# Mutating a minibinder against a DUF4258 protein

The target was a bacterial DUF4258 domain-containing protein.

Target sequence: MTTTRYFDEQVLRKRPYLTIDLCLGVIAKPVRTEIRDDGRVRHLGTVTLPNEDRPRILRVVTLEDRTTIHNAFVDRTFREDAP

Starting binder sequence: SEEELEELVSSLAKKVERVFKSLVKDYRKNGGSKSAAKRVKKELLSEIKSIEKKYGKKVKNKVTRALEFNGIGVDELEESNDYEEVIQEYINLQ

Here is the predicted structure of the unmutated complex.
Amino acid sequence: MTTTRYFDEQVLRKRPYLTIDLCLGVIAKPVRTEIRDDGRVRHLGTVTLPNEDRPRILRVVTLEDRTTIHNAFVDRTFREDAP
Amino acid sequence: SEEELEELVSSLAKKVERVFKSLVKDYRKNGGSKSAAKRVKKELLSEIKSIEKKYGKKVKNKVTRALEFNGIGVDELEESNDYEEVIQEYINLQ
């Protein structure tokens, strides 16, 4: 299992809700996969964050190998826009 | 040349970083309002779009990678509907 330095040093530090296992789950069963124009790959999947009842979409970005985790952050669906 | 490309990317990244830090500083002075957060997002993405228009996708991508390494999450600001949280994450790391 491989991660970039940016993921280890910044992403995990600034987003305490993330774990590597959470990101691996999304990569294994994404609801959507997108290839960026820089070669990185987005994997979108549904997760339940700690201390939350409601599922969220997690974006996990890997390098072009689709396995090295570079970034991850929660996103909202159109249906879940804030009131 | 590759040397000229790297100098250009470094110069552009430093400029965008200065703009972003100034926008975040203003966001904090305005009490972290939604309108100030929207301005941070809008102005940062405008700088990135201007770089892409003038220098092409390769330069824009290199600048974006340099900004990520400095803790500026361009993709997060573009893709998140909750960009206030993304800005607060950046502030908390500084």

All structures and binding outcomes described here were computed, and none was measured.

## 1. Gly73Asp + Asn81Glu + Leu93Phe

In the binder's loops, Gly73 had no steady partner and Asn81 grazed target Asp75 and Thr77. Leu93, in helix 5, rested against target Lys14.

Predicted binding was improved, and all three mutations were carried forward. Asp73 formed hydrogen bonds to target Tyr6 and Asn71 and a salt bridge to Arg15. Phe93 spread across target Gln10, Arg13 and Lys14, while Glu81 only brushed target Arg76. The new polar contacts and the ring's broader packing could both have helped.

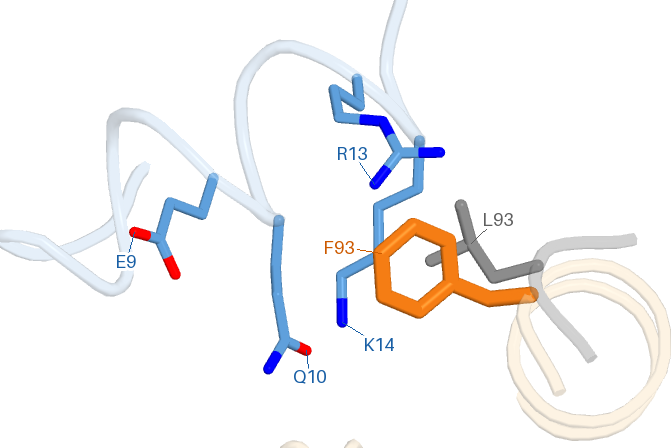
Leu93Phe, with the old side chain gray, the new one orange, and target Glu9, Gln10, Arg13 and Lys14 blue. These views use one predicted model apiece and draw its polar contacts as dashes; only those that persist from model to model count as bonds in the text.

## 2. Asp73Asn + Asp75Tyr

Binder Asp73 engaged target Tyr6, Arg15 and Asn71. Binder Asp75, in helix 4, paired with target Arg36 and lay against Phe73.

This mutant was predicted to be strongly deleterious and was dropped. It could not be placed reliably on the target. Removing two acids from an arginine-rich interface may have cost attraction, but this mutant could not show which mutation mattered.

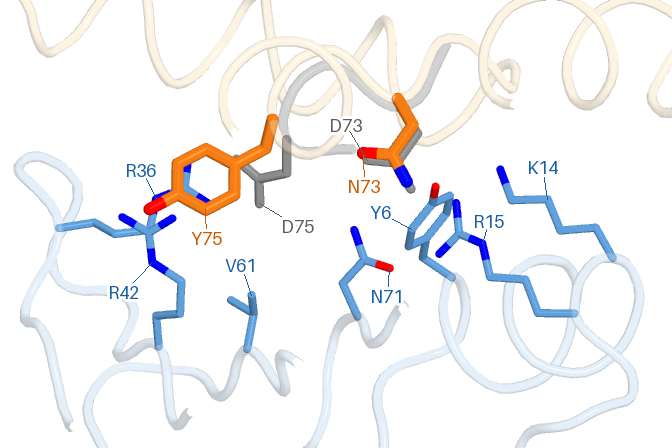
Asp73Asn + Asp75Tyr, overlaid on the earlier pose near target Tyr6, Arg15, Arg36 and Asn71.

## 3. Lys57Pro + Asp75Gln + Glu89Asp

Lys57, in binder helix 3, touched target Asp37, and binder Asp75 paired with target Arg36. Glu89, in helix 5, lay against target Lys14 and formed a salt bridge with Arg15.

Predicted binding was much weaker, and no dependable complex emerged. Proline may have distorted its helix, or the shorter acid at 89 may have fitted poorly.

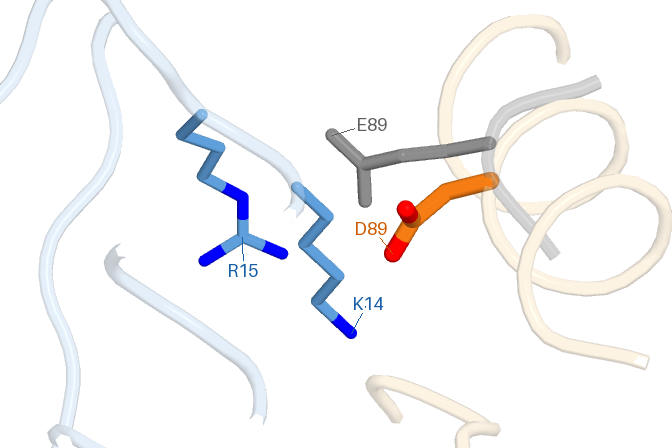
Glu89Asp, overlaid on the earlier pose beside target Lys14 and Arg15.

## 4. Glu68Asn + Glu76Lys + Glu89Lys

Glu68, in binder helix 3, had a salt bridge to target Arg40, a hydrogen bond to His70 and contact with Tyr6. Binder Glu76, in helix 4, touched target Phe73 and shared target Arg15 with binder Glu89.

The mutations were predicted to weaken binding greatly, leaving the binder's placement uncertain. Three salt-bridging acids were gone, and the two lysines probably repelled target Arg15.

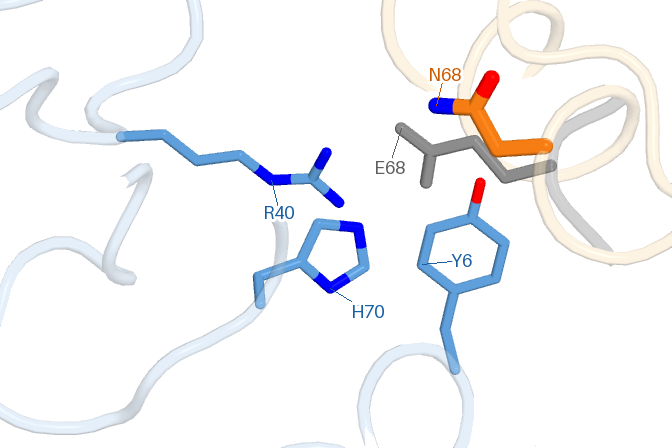
Glu68Asn, overlaid on the earlier pose beside target Tyr6, Arg40 and His70.

## 5. Asn61Ile + Asp75Tyr

Asn61, in binder helix 3, touched target Asp38. Binder Asp75 still contacted target Arg36 and Phe73.

Predicted binding was stronger, making this the best design so far. Ile61 stayed against target Asp38, while Tyr75 covered target Arg36, Asp37 and Asp38 and hydrogen-bonded to Asp37. Binder Glu76 regained a hydrogen bond to target Asn71, although binder Asp73 lost its bonds to target Tyr6 and Arg15.

Tyrosine's packing and hydrogen bonding plausibly outweighed the lost salt bridge. Since mutant 2 also contained Asp75Tyr, Asp73Asn became the likelier cause of that decline, unless Ile61 compensated here.

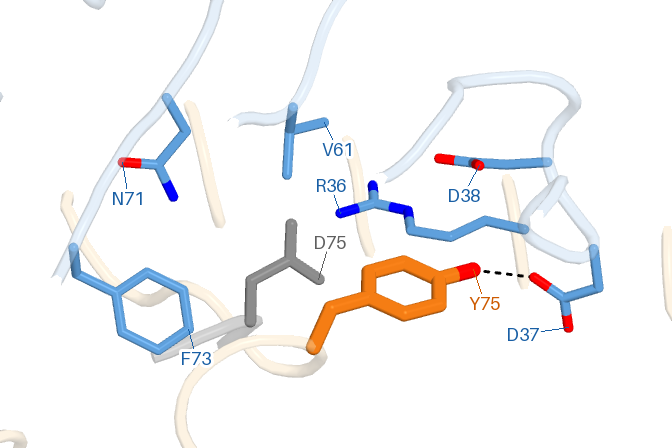
Asp75Tyr with target Arg36, Asp37, Asp38 and Phe73.

## 6. Lys60Arg + Thr64Met + Phe69Gln

Along binder helix 3, Lys60 formed a salt bridge with target Asp37, Thr64 had no lasting contact, and Phe69 grazed target Gln10.

The combination was predicted to be beneficial and was kept. Arg60 preserved the salt bridge, Met64 found no partner, and Gln69 brushed target Tyr6 and Gln10. Binder Phe93 lost touch with target Gln10. Binder Glu52 no longer sat near target Asp37, perhaps easing repulsion, but the contacts otherwise did little to explain the gain.

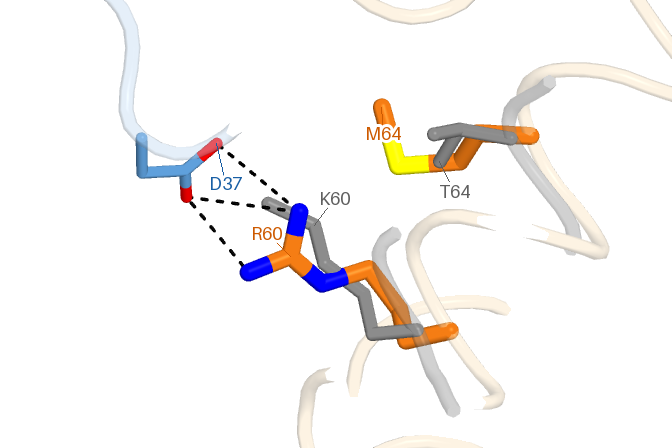
Lys60Arg + Thr64Met with target Asp37.

## 7. Glu76Asp + Glu89Pro + Phe93Tyr

Binder Glu76 engaged target Arg15, Asn71 and Phe73. In helix 5, Glu89 contacted target Lys14 and Arg15, and Phe93 lay on target Arg13 and Lys14.

Predicted binding was reduced, so the mutant was set aside. Asp76 kept the same partners, but Pro89 lost the salt bridge to target Arg15 and Tyr93 made no steady contact. Proline may have disturbed helix 5, a cost that new contacts at binder positions 79, 80 and 82 apparently did not repay.

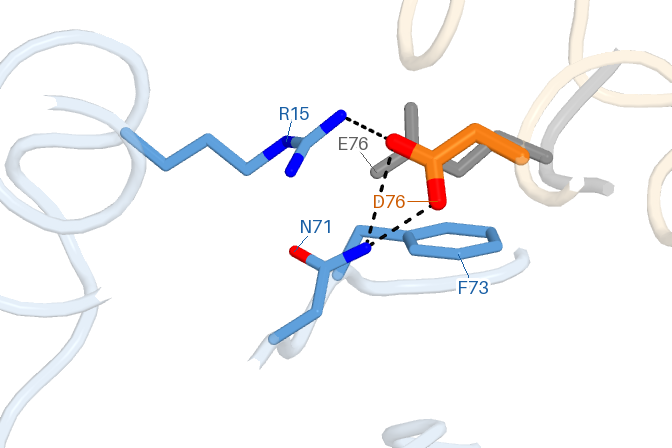
Glu76Asp with target Arg15, Asn71 and Phe73.

## 8. Arg28Met + Asn70Gln + Glu84Ala

These residues, in binder helices 1, 3 and 5 respectively, had no persistent contact with the target.

Predicted binding was essentially unchanged, and the mutations were not retained. The new side chains also found no partners, which probably explained the neutral result, although binder Phe93 regained contact with target Gln10.

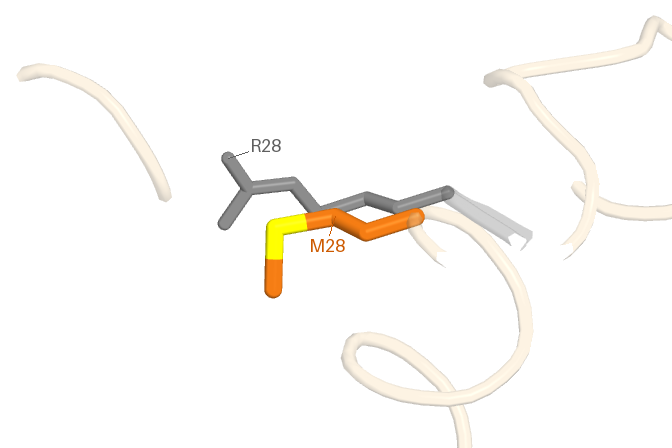
Arg28Met, with no target residue near enough to draw.

## 9. Ile61Leu + Arg65Val + Glu81Asp + Phe93Asp

Binder Ile61 touched target Asp38, which Arg65 of helix 3 held through a salt bridge and a hydrogen bond to its backbone. Binder Glu81 hydrogen-bonded to target Asp75 and Thr77, and Phe93 covered target Arg13 and Lys14.

Predicted binding was sharply reduced, with no trustworthy bound arrangement. Valine could not reproduce arginine's polar bonds, and aspartate lacked the ring's packing surface. Either loss might have contributed.

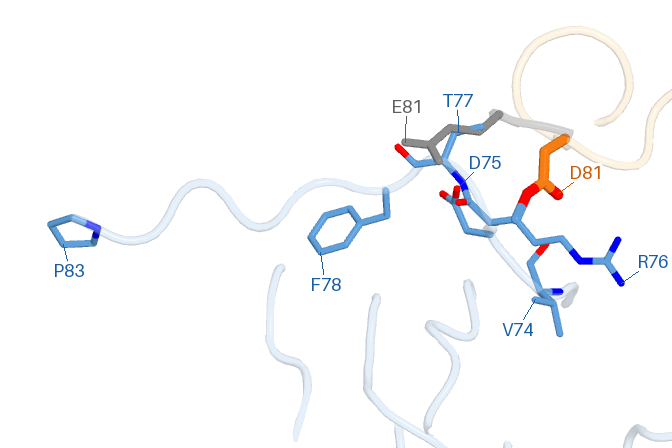
Glu81Asp with target Asp75, Arg76 and Thr77.

## 10. Tyr75Ile + Phe93Trp

Binder Tyr75 lay against target Arg36 and Asp38 and hydrogen-bonded to Asp37. Phe93 rested on target Arg13 and Lys14.

The pair was predicted to be highly deleterious, and the complex could not be modelled with confidence. Isoleucine offered neither ring nor hydroxyl, and tryptophan may have been too bulky for its site.

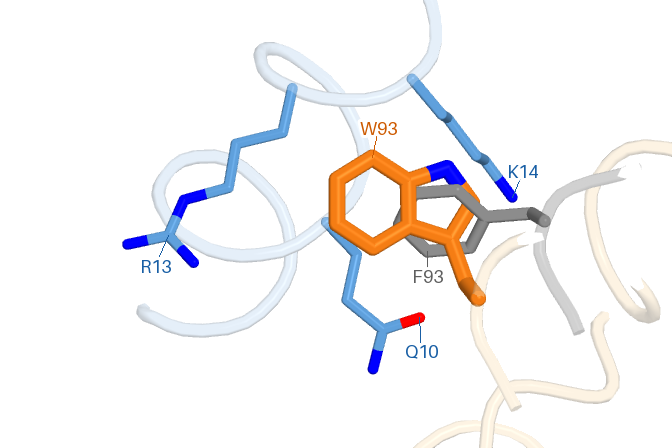
Phe93Trp with target Gln10, Arg13 and Lys14.

## 11. Tyr75Met + Glu81Asp + Phe93Tyr

Binder Tyr75 spanned target Arg36 to Asp38, Glu81 bonded to target Asp75 and Thr77, and Phe93 touched target Arg13 and Lys14.

The mutant had far weaker predicted binding. Met75 retained only target Arg36, and binder Arg65 lost its salt bridge to target Asp38. Asp81 paired with target Arg59 but sat near the like-charged target Asp75. Tyr93 kept its packing and added a hydrogen bond to the backbone of target Arg13, so the loosened hold on target Asp37 and Asp38 seemed a likelier cause.

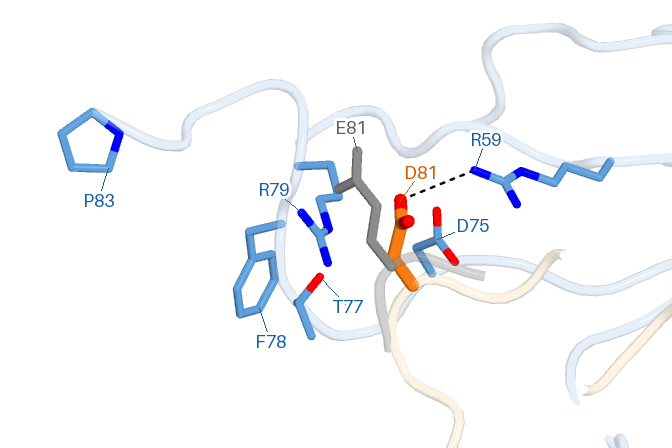
Glu81Asp with target Arg59, Asp75, Thr77 and Arg79.

## 12. Lys57Asn + Glu68Asp + Glu81Gln

Binder Lys57 touched target Asp37, Glu68 engaged target Tyr6, Arg40 and His70, and Glu81 bonded to target Asp75 and Thr77.

Together, the mutations were predicted to weaken binding severely. Asn57 lost contact, and Gln81 merely leaned on target Thr77. Asp68 kept its salt bridge and hydrogen bond but no longer packed against target Tyr6 and His70. Glutamate's extra methylene may therefore have mattered, alongside the losses at the other two positions.

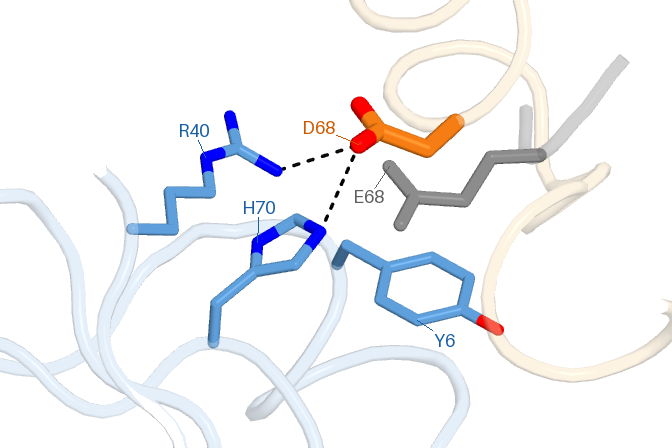
Glu68Asp with target Tyr6, Arg40 and His70.

## 13. Ile61Gln + Glu79Tyr

Binder Ile61 sat against target Asp38, and Glu79, in helix 4, formed a salt bridge with target Arg42.

Predicted binding was greatly reduced despite several new contacts. Gln61 hydrogen-bonded to the backbone of target Asp37, while Tyr79 bonded to target Arg42 and Thr77 and touched Arg59. However, the salt bridge at 79 was gone, and binder Glu76 left target Arg15 and Asn71 for Arg36 and Arg42. That rearranged charge network was probably less favorable.

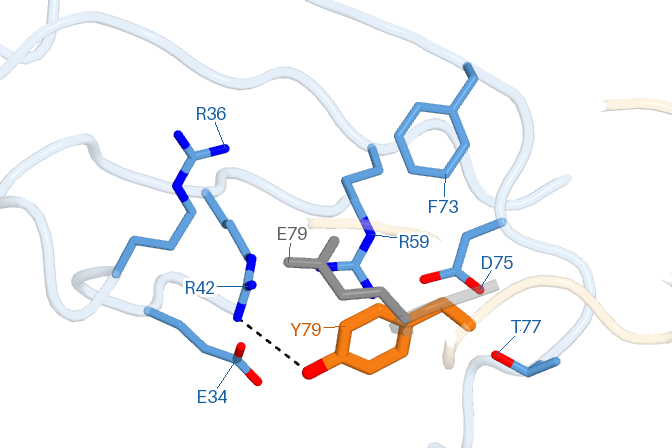
Glu79Tyr with target Arg36, Arg42, Arg59 and Thr77.

## 14. Glu68Lys + Gln69Ser + Glu79Ala

Binder Glu68 and Glu79 paired with target Arg40 and Arg42 respectively, while Gln69 skimmed target Tyr6 and Gln10.

Binding was predicted to be much weaker, and no reliable placement was found. Lysine likely put a positive charge beside target Arg40, while alanine removed a second salt bridge.

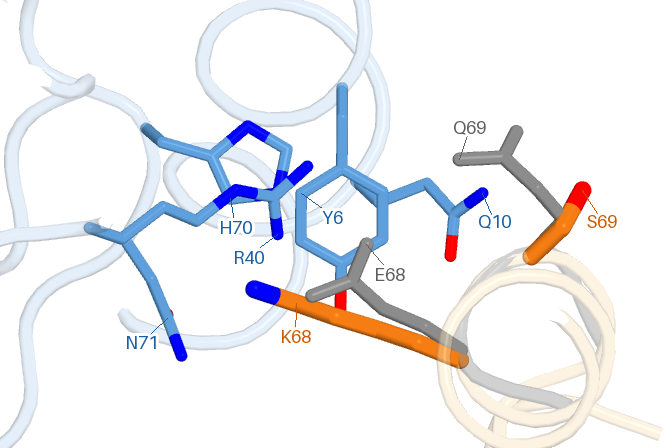
Glu68Lys + Gln69Ser, overlaid on the earlier pose near target Tyr6, Gln10, Arg40 and His70.

## 15. Asp82Phe + Glu89Asp

Asp82, in a binder loop, held target Arg76 by a salt bridge and a hydrogen bond to its backbone, despite lying near target Asp75. Glu89 contacted target Lys14 and Arg15.

These mutations were predicted to be very deleterious. Phe82 abandoned target Arg76 for Arg59, Phe73 and Asp75. Asp89 kept its salt bridge but lost its packing, and binder Glu76 switched partners as in mutant 13. The new aromatic contacts apparently could not offset these changes.

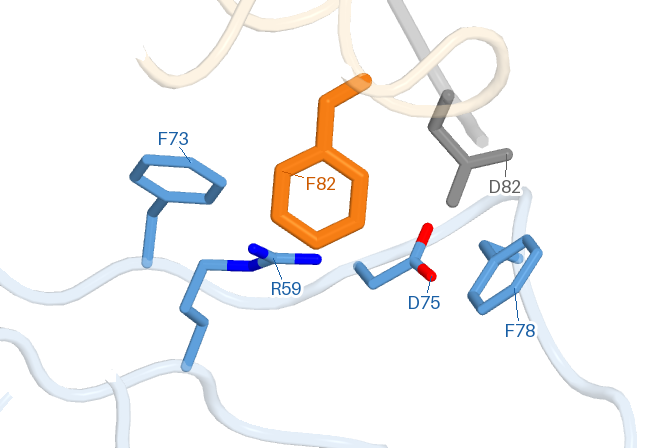
Asp82Phe with target Arg59, Phe73, Asp75 and Phe78, the old binder overlaid on the new pose.

## 16. Arg65Glu + Tyr75Phe + Glu89Thr

Binder Arg65 held target Asp38 while lying near the like-charged target Arg40. Tyr75 hydrogen-bonded to target Asp37, and Glu89 paired with target Arg15.

Predicted binding was far weaker, and the bound geometry was unresolved. Glu65 may have been repelled by target Asp38, while the other mutations removed a hydroxyl and a salt-bridging charge.

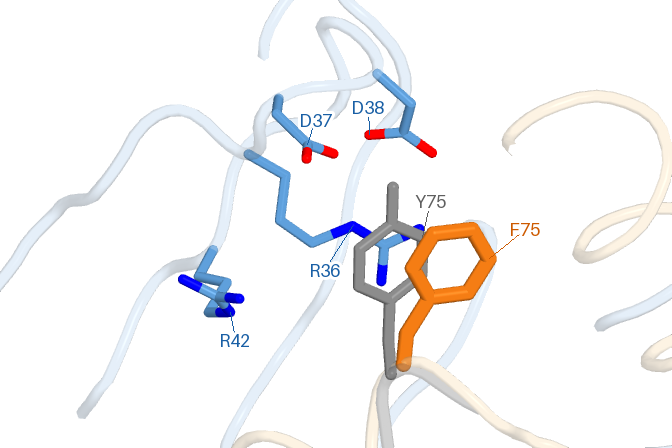
Tyr75Phe, overlaid on the earlier pose near target Arg36, Asp37, Asp38 and Arg42.

## 17. Glu17Ala + Asn70Gln + Glu81Met + Val86Ile

Binder Glu17, Asn70 and Val86, in helices 1, 3 and 5, had no steady partners. Glu81 made a backbone hydrogen bond with target Asp75 and also bonded to Thr77.

This set was predicted to strengthen binding and was kept. Met81 lay against target Asp75 and Arg76 and made backbone hydrogen bonds with both. Ile86 grazed target Arg15 and Phe73, and binder Phe93 recovered target Gln10. An uncharged, flexible side chain plausibly suited the site beside target Asp75, although Glu81Met was not tested alone.

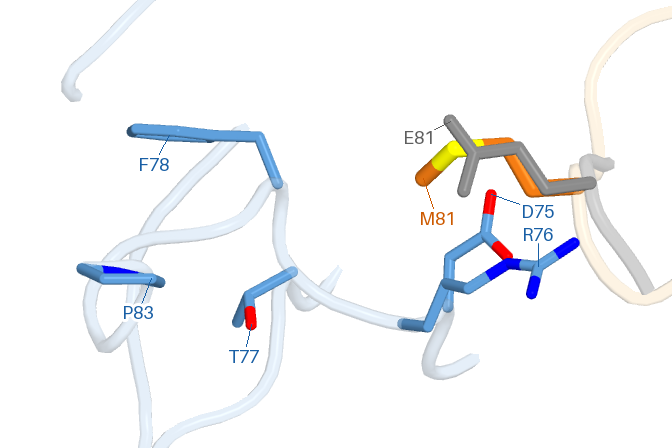
Glu81Met with target Asp75, Arg76 and Thr77.

## The final design and what the target wants

Mutant 17 was the best design overall, incorporating mutants 1, 5 and 6. Its predicted binding was far stronger than the starting design's, and its interface was modelled with confidence.

Final binder sequence: SEEELEELVSSLAKKVARVFKSLVKDYRKNGGSKSAAKRVKKELLSEIKSIEKKYGKKVRIKVMRALEQQGIDVYELEESMDYEEIIQEYINFQ

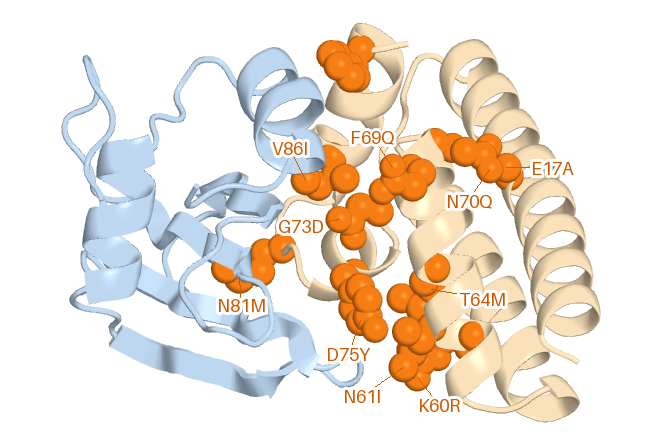
The final complex, with the target pale blue, the binder pale orange, and side chains that differ from the start as orange spheres.

The predictions favored glutamates facing the target's arginines: binder Glu68 at target Arg40, Glu79 at target Arg42, and Glu76 and Glu89 at target Arg15. Length appeared to matter as well as charge, since aspartate at 68 or 89 could keep the salt bridge but lost packing.

At the target's acidic Asp37–Asp38 loop, they favored binder arginines at 60 and 65, packing from Lys57 and Ile61, and a tyrosine at 75 offering both ring and hydroxyl. In the binder's loops, Asp73 supplied a hydrogen bond to target Asn71, while nonpolar Met81 and acidic Asp82 held target Asp75 and Arg76. Phenylalanine at 93 suited the long side chains of target Gln10, Arg13 and Lys14.

The predictions argued against shortening, neutralizing or reversing the interface glutamates, putting proline in contacting helices, and replacing binder Arg65, Asp73, Tyr75, Asp82 or Phe93. Because every mutant combined several mutations, each of these preferences remained an inference.